Biochemist: We start with an antibody Fv against the MIB/HERC2 domain of the human E3 ubiquitin ligase HECTD1.

Target: VRSQVLKYMVPGARVIRGLDWKWRDQDGSPQGEGTVTGELHNGWIDVTWDAGGSNSYRMGAEGKFDLKLAPGY

Starting design: VH: QVQLVQSGAEVKKPGASVKVSCKASGYTFTFYFINWMRQAPGQGLEWMGWINPISGNTKYADKFQGRVTFTLDTSISTAYMELSRLRSDDTAVYYCARIVFTGSKQSAYWGQGTLVTVSS VL: DVVMTQSPLSLPVTLGQPASISCRSSQSVDPEYSFNYLHWYLQKPGQSPQLLIYKISNRLSGVPDRFSGSGSGTDFTLKISRVEAEDVGVYYCMQDDGGLYTFGQGTKLEIK

The two are predicted to dock like this:
């Protein structure tokens, strides 16, 4: 199920924090949406958040999924 | 190749406004924030804030809150910075920059700078 | 508000000798909390600033290995092991607090 979501996690995709999220308020306060800005690489994917900042998040690395698709995407 | 190209130098009187443009190319404009910095002659760099091209949201450094406005025209991949009620100490080179620090992308692309001179 | 303090502000150095630039933050830089990082820029005469070191100690691709960054908490250092003529310019540290940036005052490195 989680691996099937990865094909929709492409540049331009809208995301929110997922079940394995451990990155405190990197996604904003209150938590917000971000945009995928790069291809999946070694189980990591780049995101730019609406609230500011960019980072890489696990989408398979360590068996963890930090992100999920935003509602309505 | 990522490039940020700014509008030309401006000379203004105190009390006027200035609007500097920053045209981006070589990347998807809506993926990354545009930051604005300035540097007075012989002085250090100062962060003014950022604009998020996908949402239009802005963040302004406290010093500039109320006098600066960031805007966009995404159809031409261009960001704008407008500074109002200019004073002589606003004389500076103004820069736009795309700054990204992720696991796979570590880059800072700066425009060439725009000299704004405010003289009475 | 974060204040970044660099020392020295002026650094004359003999070619081939080492140089060291300090940067102190009024707030602790904590990589495990959000986006709280420190970066180093060089502004060569007449140019826009260019990134040298990101996230405290990582050299950007193409930056010579004579440049190194270190530090933790509130105290950070940029070192140049052997200064070359092309290293002339003003060095800035920048704290990055979730995309909110604060620059140090700059350190002007000159060949004496």
């Amino acid at each position: 199920v989680r691996s099937q979501v990865l094909k929709y996690m492409v540049p331009g995709a809208r995301v929110i924090r997922g079940l394995d999220w451990k990155w405190r308020d990197q996604d904003g306060s209150p938590q917000g949406e971000g945009t995928v800005t790069g291809e999946l690489h070694n189980g990591w994917i780049d995101v730019t958040w609406d609230a500011g900042g960019s980072n890489s998040y696990r989408m398979g690395a360590e068996g963890k999924f930090d992100l999920k698709l935003a509602p309505g995407y | 190749q990522v490039q940020l190209v700014q509008s030309g130098a401006e000379v203004k009187k105190p009390g006027a406004s200035v609007k500097v443009s920053c045209k981006a190319s070589g990347y998807t404009f809506t993926f990354y924030f545009i930051n604005w910095m300035r540097q007075a002659p012989g002085q250090g760099l100062e962060w003014m804030g950022w604009i998020n091209p996908i949402s239009g949201n802005t963040k302004y450094a406290d010093k500039f809150q109320g006098r600066v406005t960031f805007t966009l025209d995404t159809s031409i991949s261009t960001a704008y910075m407008e500074l109002s009620r200019l004073r002589s100490d606003d004389t500076a080179v103004y820069y736009c920059a795309r700054i990204v620090f992720t696991g796979s992308k570590q880059s800072a692309y700066w425009g060439q700078g725009t000299l704004v001179t405010v003289s009475s | 508000d974060v204040v970044m303090t660099q020392s020295p502000l002026s650094l004359p150095v003999t070619l081939g000798q080492p140089a060291s630039i300090s940067c102190r933050s009024s707030q602790s830089v904590d990589p495990e909390y959000s986006f709280n990082y420190l970066h180093w820029y060089l502004q060569k005469p007449g140019q826009s600033p260019q990134l040298l070191i990101y996230k405290i100690s990582n050299r950007l691709s193409g930056v010579p290995d004579r440049f190194s960054g270190s530090g933790s908490g509130t105290d950070f250092t940029l070192k140049i092991s052997r200064v070359e003529a092309e290293d002339v310019g003003v060095y800035y540290c920048m704290q990055d607090d979730g995309g909110l940036y604060t620059f140090g005052q700059g350190t002007k490195l000159e060949i004496k």

How does it sit?

Structural biologist: It has no reliable pose. All structures and outcomes here are computed predictions, unverified by measurement. HC and LC mark the binder's heavy and light chains, unlabelled residues are the target's, and numbering is sequential along each chain.

Biochemist: Is HC F33N with LC S34T, in CDR-H1 and CDR-L1, affinity-enhancing, affinity-reducing or neutral?

Structural biologist: Enhancing, by prediction, so this mutant becomes the current lead. HC N33 hydrogen-bonds to the G52 backbone, while LC T34 makes no lasting contact. A polar group may suit that backbone, though neither edit is isolated.

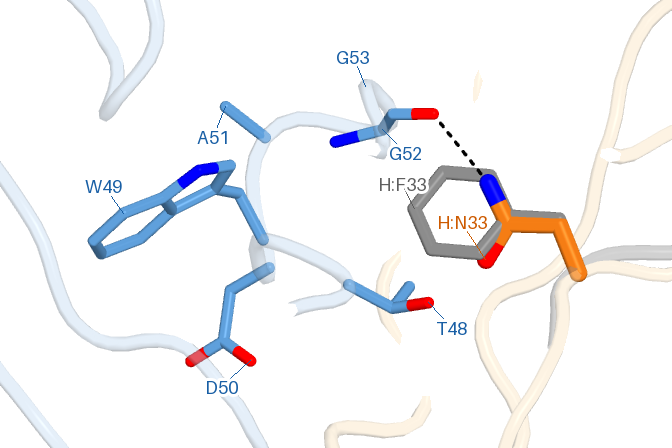
HC F33N beside D50, A51 and G52, with the old side chain gray, the new orange and target residues blue. Dashes in these pictures mark polar contacts in a single prediction; the discussion ignores those that don't recur across predictions.

Biochemist: HC F31 lies against P11, G12, T35 and T37, the HC G103 backbone bonds to S56, and LC F35 meets W23, R24 and Q26. How would HC F31S/G103L with LC F35L change the interaction?

Structural biologist: Little change is predicted, so the current lead stays. HC S31 keeps only a backbone bond to T48, HC L103 packs against W44 and S56, and LC L35 meets W23, N55 and Y57. Gains may offset losses.

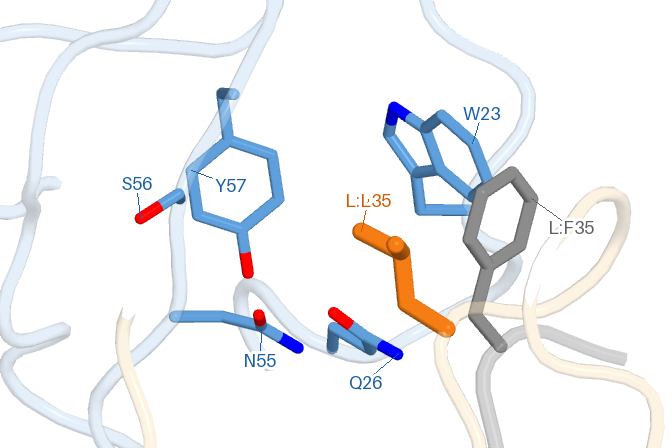
LC F35L near W23, N55 and Y57, with the old binder overlaid on the new pose.

Biochemist: HC S104, in CDR-H3, hydrogen-bonds to D46. Which binds more tightly, HC S104L with LC F35G, or the current lead?

Structural biologist: The current lead, by a wide predicted margin. The mutant has no dependable pose, so contacts can't apportion blame.

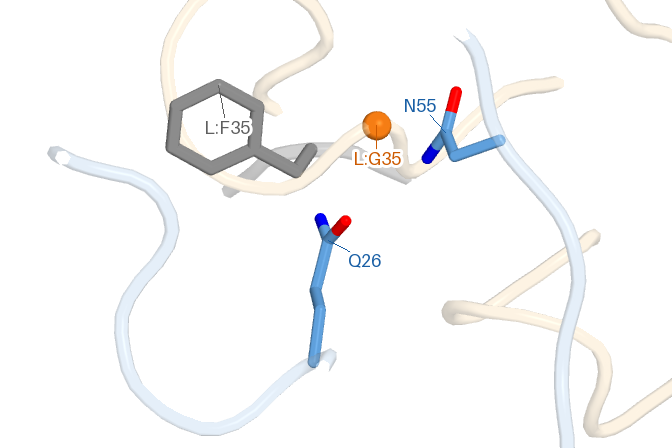
LC F35G near Q26 and N55, with the old binder overlaid.

Biochemist: HC N57, in CDR-H2, bonds to the D50 backbone. Which way does binding move with HC N57R/S104G and LC F35G?

Structural biologist: Sharply downward in the model, again without a settled pose. Both mutants share LC F35G, so glycine may make CDR-L1 too flexible.

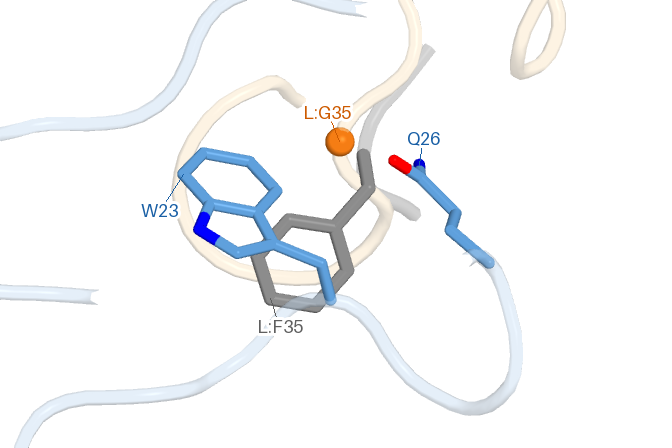
LC F35G near W23 and Q26, with the old binder overlaid.

Biochemist: LC K55, in CDR-L2, only grazes the target's N55. How would you classify LC K55Y?

Structural biologist: As strongly affinity-reducing in the prediction, with no clear placement. So faint a contact doesn't explain that, though the ring may not fit or the charge may matter.

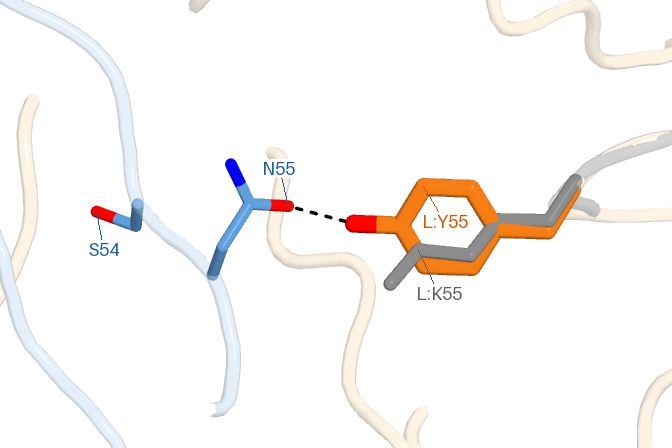
LC K55Y near S54 and N55, with the old binder overlaid.

Biochemist: HC S55 and HC N57 both contact D50, and HC F31 covers the P11 patch. What would HC F31W/S55K/N57R do?

Structural biologist: It is expected to weaken binding greatly. The pose becomes uncertain, perhaps because three larger side chains crowd the interface.

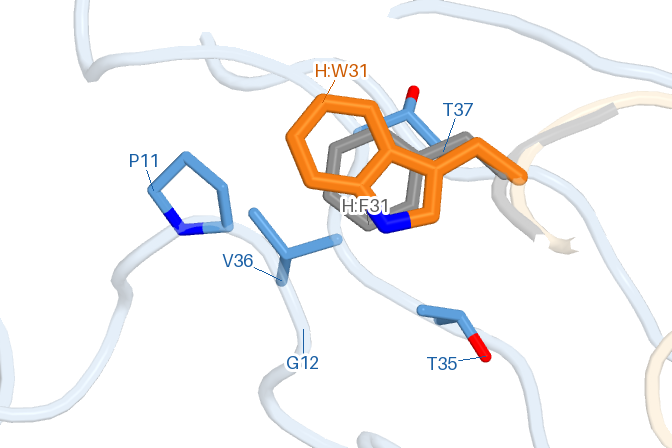
HC F31W beside P11, G12, T35 and T37.

Biochemist: At two of those positions, how does HC F31L/S55H compare with the current lead?

Structural biologist: The current lead is predicted to bind more tightly, and the mutant docks unconvincingly. Leucine may replace the flat ring poorly, or histidine may crowd D50.

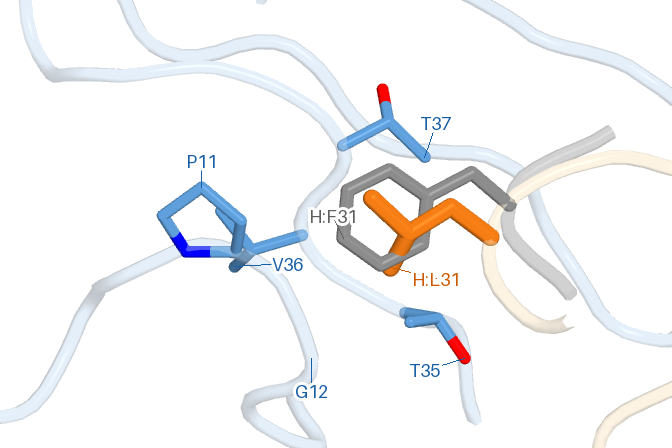
HC F31L beside P11, G12, T35 and T37.

Biochemist: Where does binding go with HC F31N alone?

Structural biologist: Steeply downward, as computed, leaving no trustworthy pose. A polar amide probably can't replace the ring's packing around P11. Serine is tolerated there earlier, but alongside edits that may compensate.

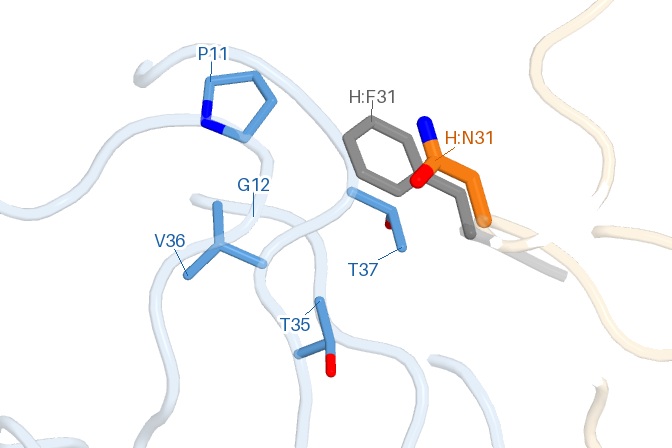
HC F31N beside P11, G12, T35 and T37.

Biochemist: HC G103 offers only its backbone bond to S56, and LC D30 has no regular partner. How do you class HC G103R with LC D30E?

Structural biologist: As strongly affinity-enhancing in the model, and both edits carry forward. HC R103 keeps the bond and rests against W44 and S56, while LC E30 stays unengaged. Arginine's long side chain suits a tryptophan surface, a plausible cause, although the edits come together.

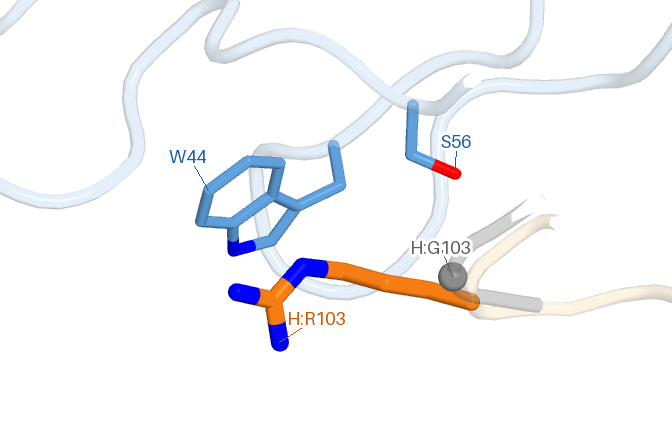
HC G103R beside W44 and S56.

Biochemist: How would HC N57R alone, replacing the asparagine bonded to D50's backbone, change the interaction?

Structural biologist: By prediction it likely wouldn't, and it isn't kept. Arginine leans on D50 and LC T34 gains contacts, but HC N33 loses G52, apparently an even trade.

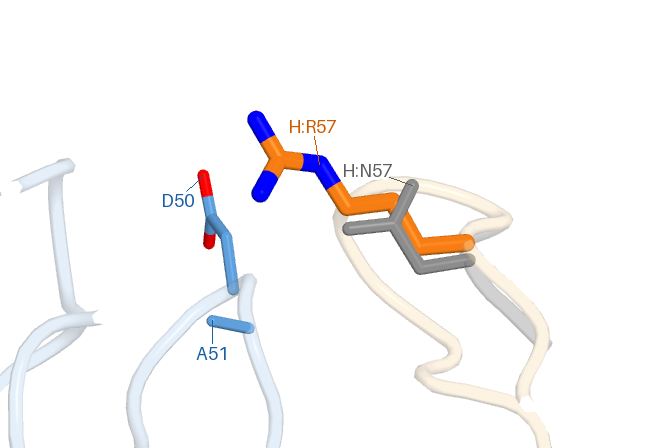
HC N57R beside D50 and A51.

Biochemist: LC F35 now rests on Q26 and N55. Which binds more tightly, LC F35S or the current lead?

Structural biologist: Neither; they look equivalent in the model, so phenylalanine stays. Serine just brushes D25 and Q26, but LC Y37 gains hydrogen bonds to Q26 and N55, perhaps making up for the ring.

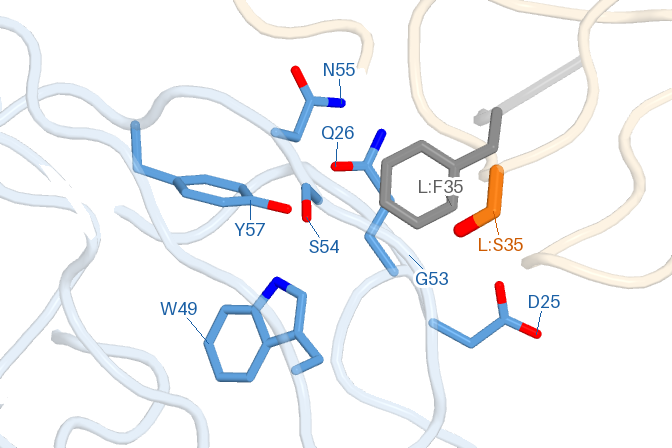
LC F35S near D25, Q26 and N55.

Biochemist: Which direction does binding take with HC S104L alone, giving up serine's bond to D46?

Structural biologist: Slightly upward, by prediction, making this the current lead. Leucine nestles against H41, W44, I45 and D46, and its backbone bonds to S56, so packing seems to repay the lost bond. That also points to LC F35G as the earlier pairing's problem.

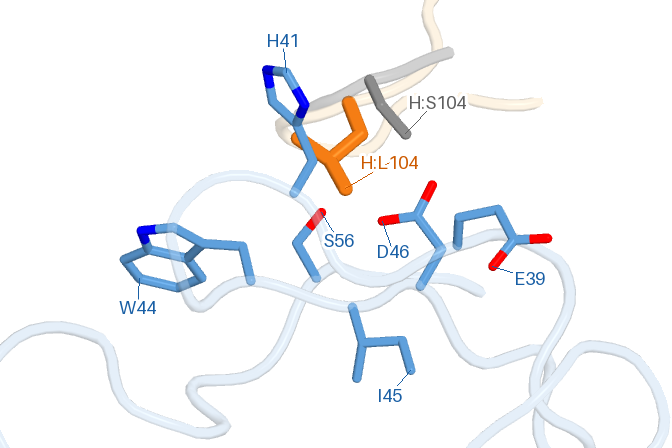
HC S104L among H41, W44, I45 and D46.

Biochemist: HC N33 bonds to and packs against G52, while HC I54 skims R14, T35 and D50. What class is HC N33H/I54L?

Structural biologist: Neutral, as computed, and not kept. Both replacements reproduce the old contacts, which probably explains it.

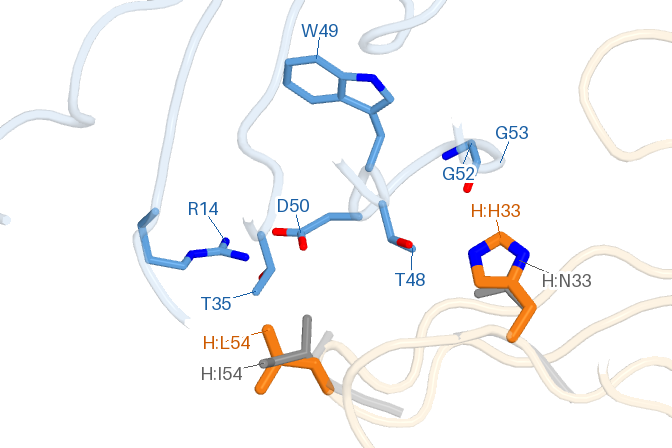
HC N33H/I54L near R14, T35, D50 and G52.

Biochemist: LC Y33 grazes K22, W23, R24 and Q26, and LC G98, in CDR-L3, holds nothing steadily. How would LC Y33E/G98K with HC N33H affect binding?

Structural biologist: No real change is expected, so the current lead stands. LC K98 forms a salt bridge with D25, HC H33 bonds to the W49 backbone, and LC E33 finds no partner. HC S55 loses D50, which may help cancel the gains.

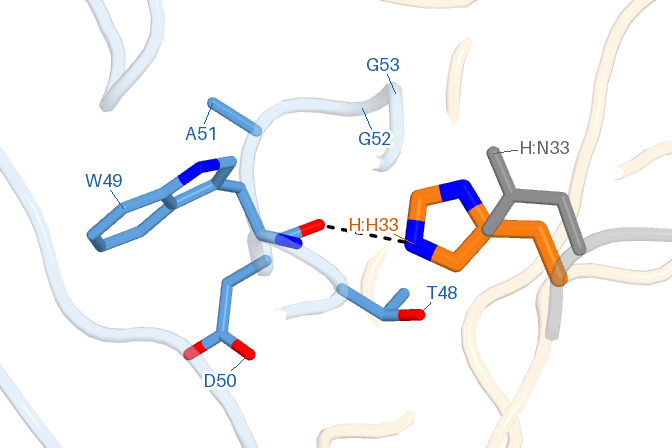
HC N33H beside W49, D50 and G52.

Biochemist: HC S55 bonds to the D50 backbone, whereas HC I54 and LC Y33 touch the target lightly. Does HC I54L/S55T with LC Y33E bind more tightly than the current lead?

Structural biologist: It is predicted to, and it takes over. HC T55 packs against D50 without that bond, HC L54 skims R14 and T35, and LC E33 brushes R24. These contacts hardly explain the gain, though glutamate may be attracted to R24.

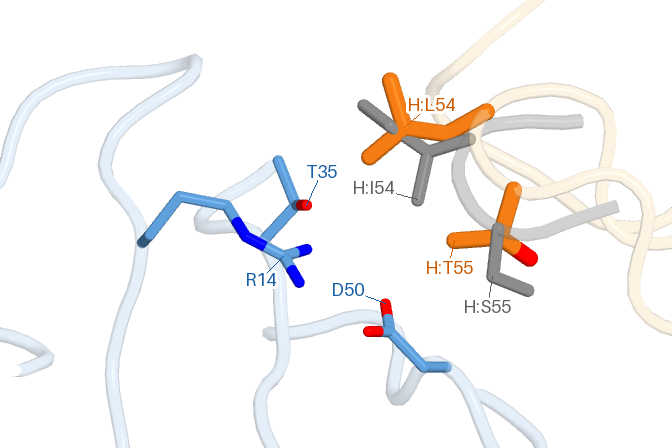
HC I54L/S55T near R14, T35 and D50.

Biochemist: HC N33 bonds to G52, HC K105 grazes D46, and LC G98 now skims G53. Where does binding move with HC N33H/K105E and LC G98K?

Structural biologist: Slightly upward in the model, and all three carry forward. HC H33 bonds to the W49 and D50 backbones, LC K98 pairs with D25, and HC E105 still only grazes D46. Charge pairing may help, but two of these edits also appear in a neutral mutant, so context seems to matter.

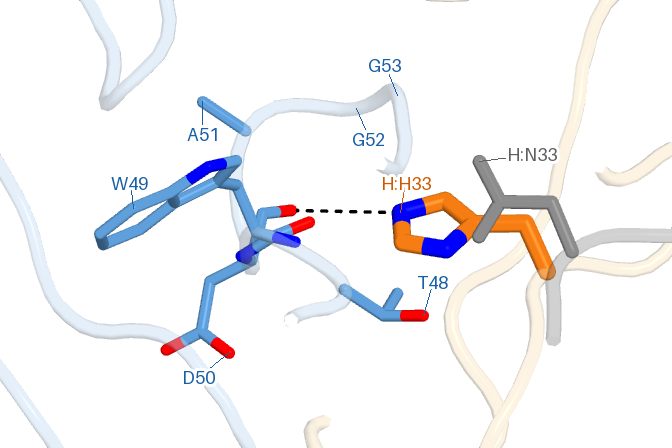
HC N33H near W49, D50 and G52.

Biochemist: HC R103 lies on W44 and S56, HC E105 is near D46, and LC E33 now has a salt bridge and backbone bond to R24. How do you classify HC R103I/E105N with LC E33Q?

Structural biologist: As affinity-reducing, by prediction, so it is dropped. Both HC positions keep their contacts, but LC Q33 scarcely reaches R24. The lost salt bridge is a likely, though unisolated, cause.

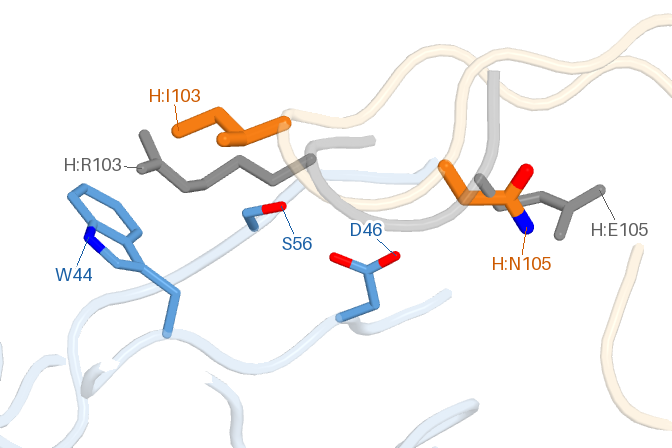
HC R103I/E105N beside W44, D46 and S56.

Biochemist: Which design ranks best overall?

Structural biologist: The one carrying HC F33H/I54L/S55T/G103R/S104L/K105E and LC D30E/Y33E/S34T/G98K. Its predicted binding is far better than the starting design's, and its interface is confidently modelled.

Final design: VH: QVQLVQSGAEVKKPGASVKVSCKASGYTFTFYHINWMRQAPGQGLEWMGWINPLTGNTKYADKFQGRVTFTLDTSISTAYMELSRLRSDDTAVYYCARIVFTRLEQSAYWGQGTLVTVSS VL: DVVMTQSPLSLPVTLGQPASISCRSSQSVEPEETFNYLHWYLQKPGQSPQLLIYKISNRLSGVPDRFSGSGSGTDFTLKISRVEAEDVGVYYCMQDDKGLYTFGQGTKLEIK

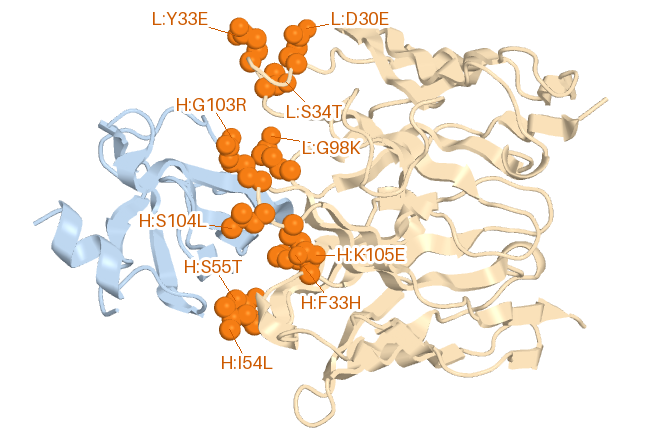
The final complex, with the target pale blue, the binder pale orange and side chains that differ from the start as orange spheres.

Biochemist: What does this target want from a binder?

Structural biologist: The predictions favor phenylalanine at HC 31, against P11, G12, T35 and T37, and a hydrogen-bonding histidine or asparagine at HC 33, facing the backbone from W49 to G52. In CDR-H3, where HC T102 bonds to D46, they favor arginine at HC 103 against W44 and, mildly, leucine at HC 104 beside H41. On the light chain they favor complementary charges, LC E33 at R24 and LC K98 at D25, with LC Y37 and LC K55 bonding to the target's N55. Several of these preferences rest on combined edits.

They argue against asparagine at HC 31 and tyrosine at LC 55, and probably against glycine at LC 35 or enlarging HC 31, 55 and 57 together.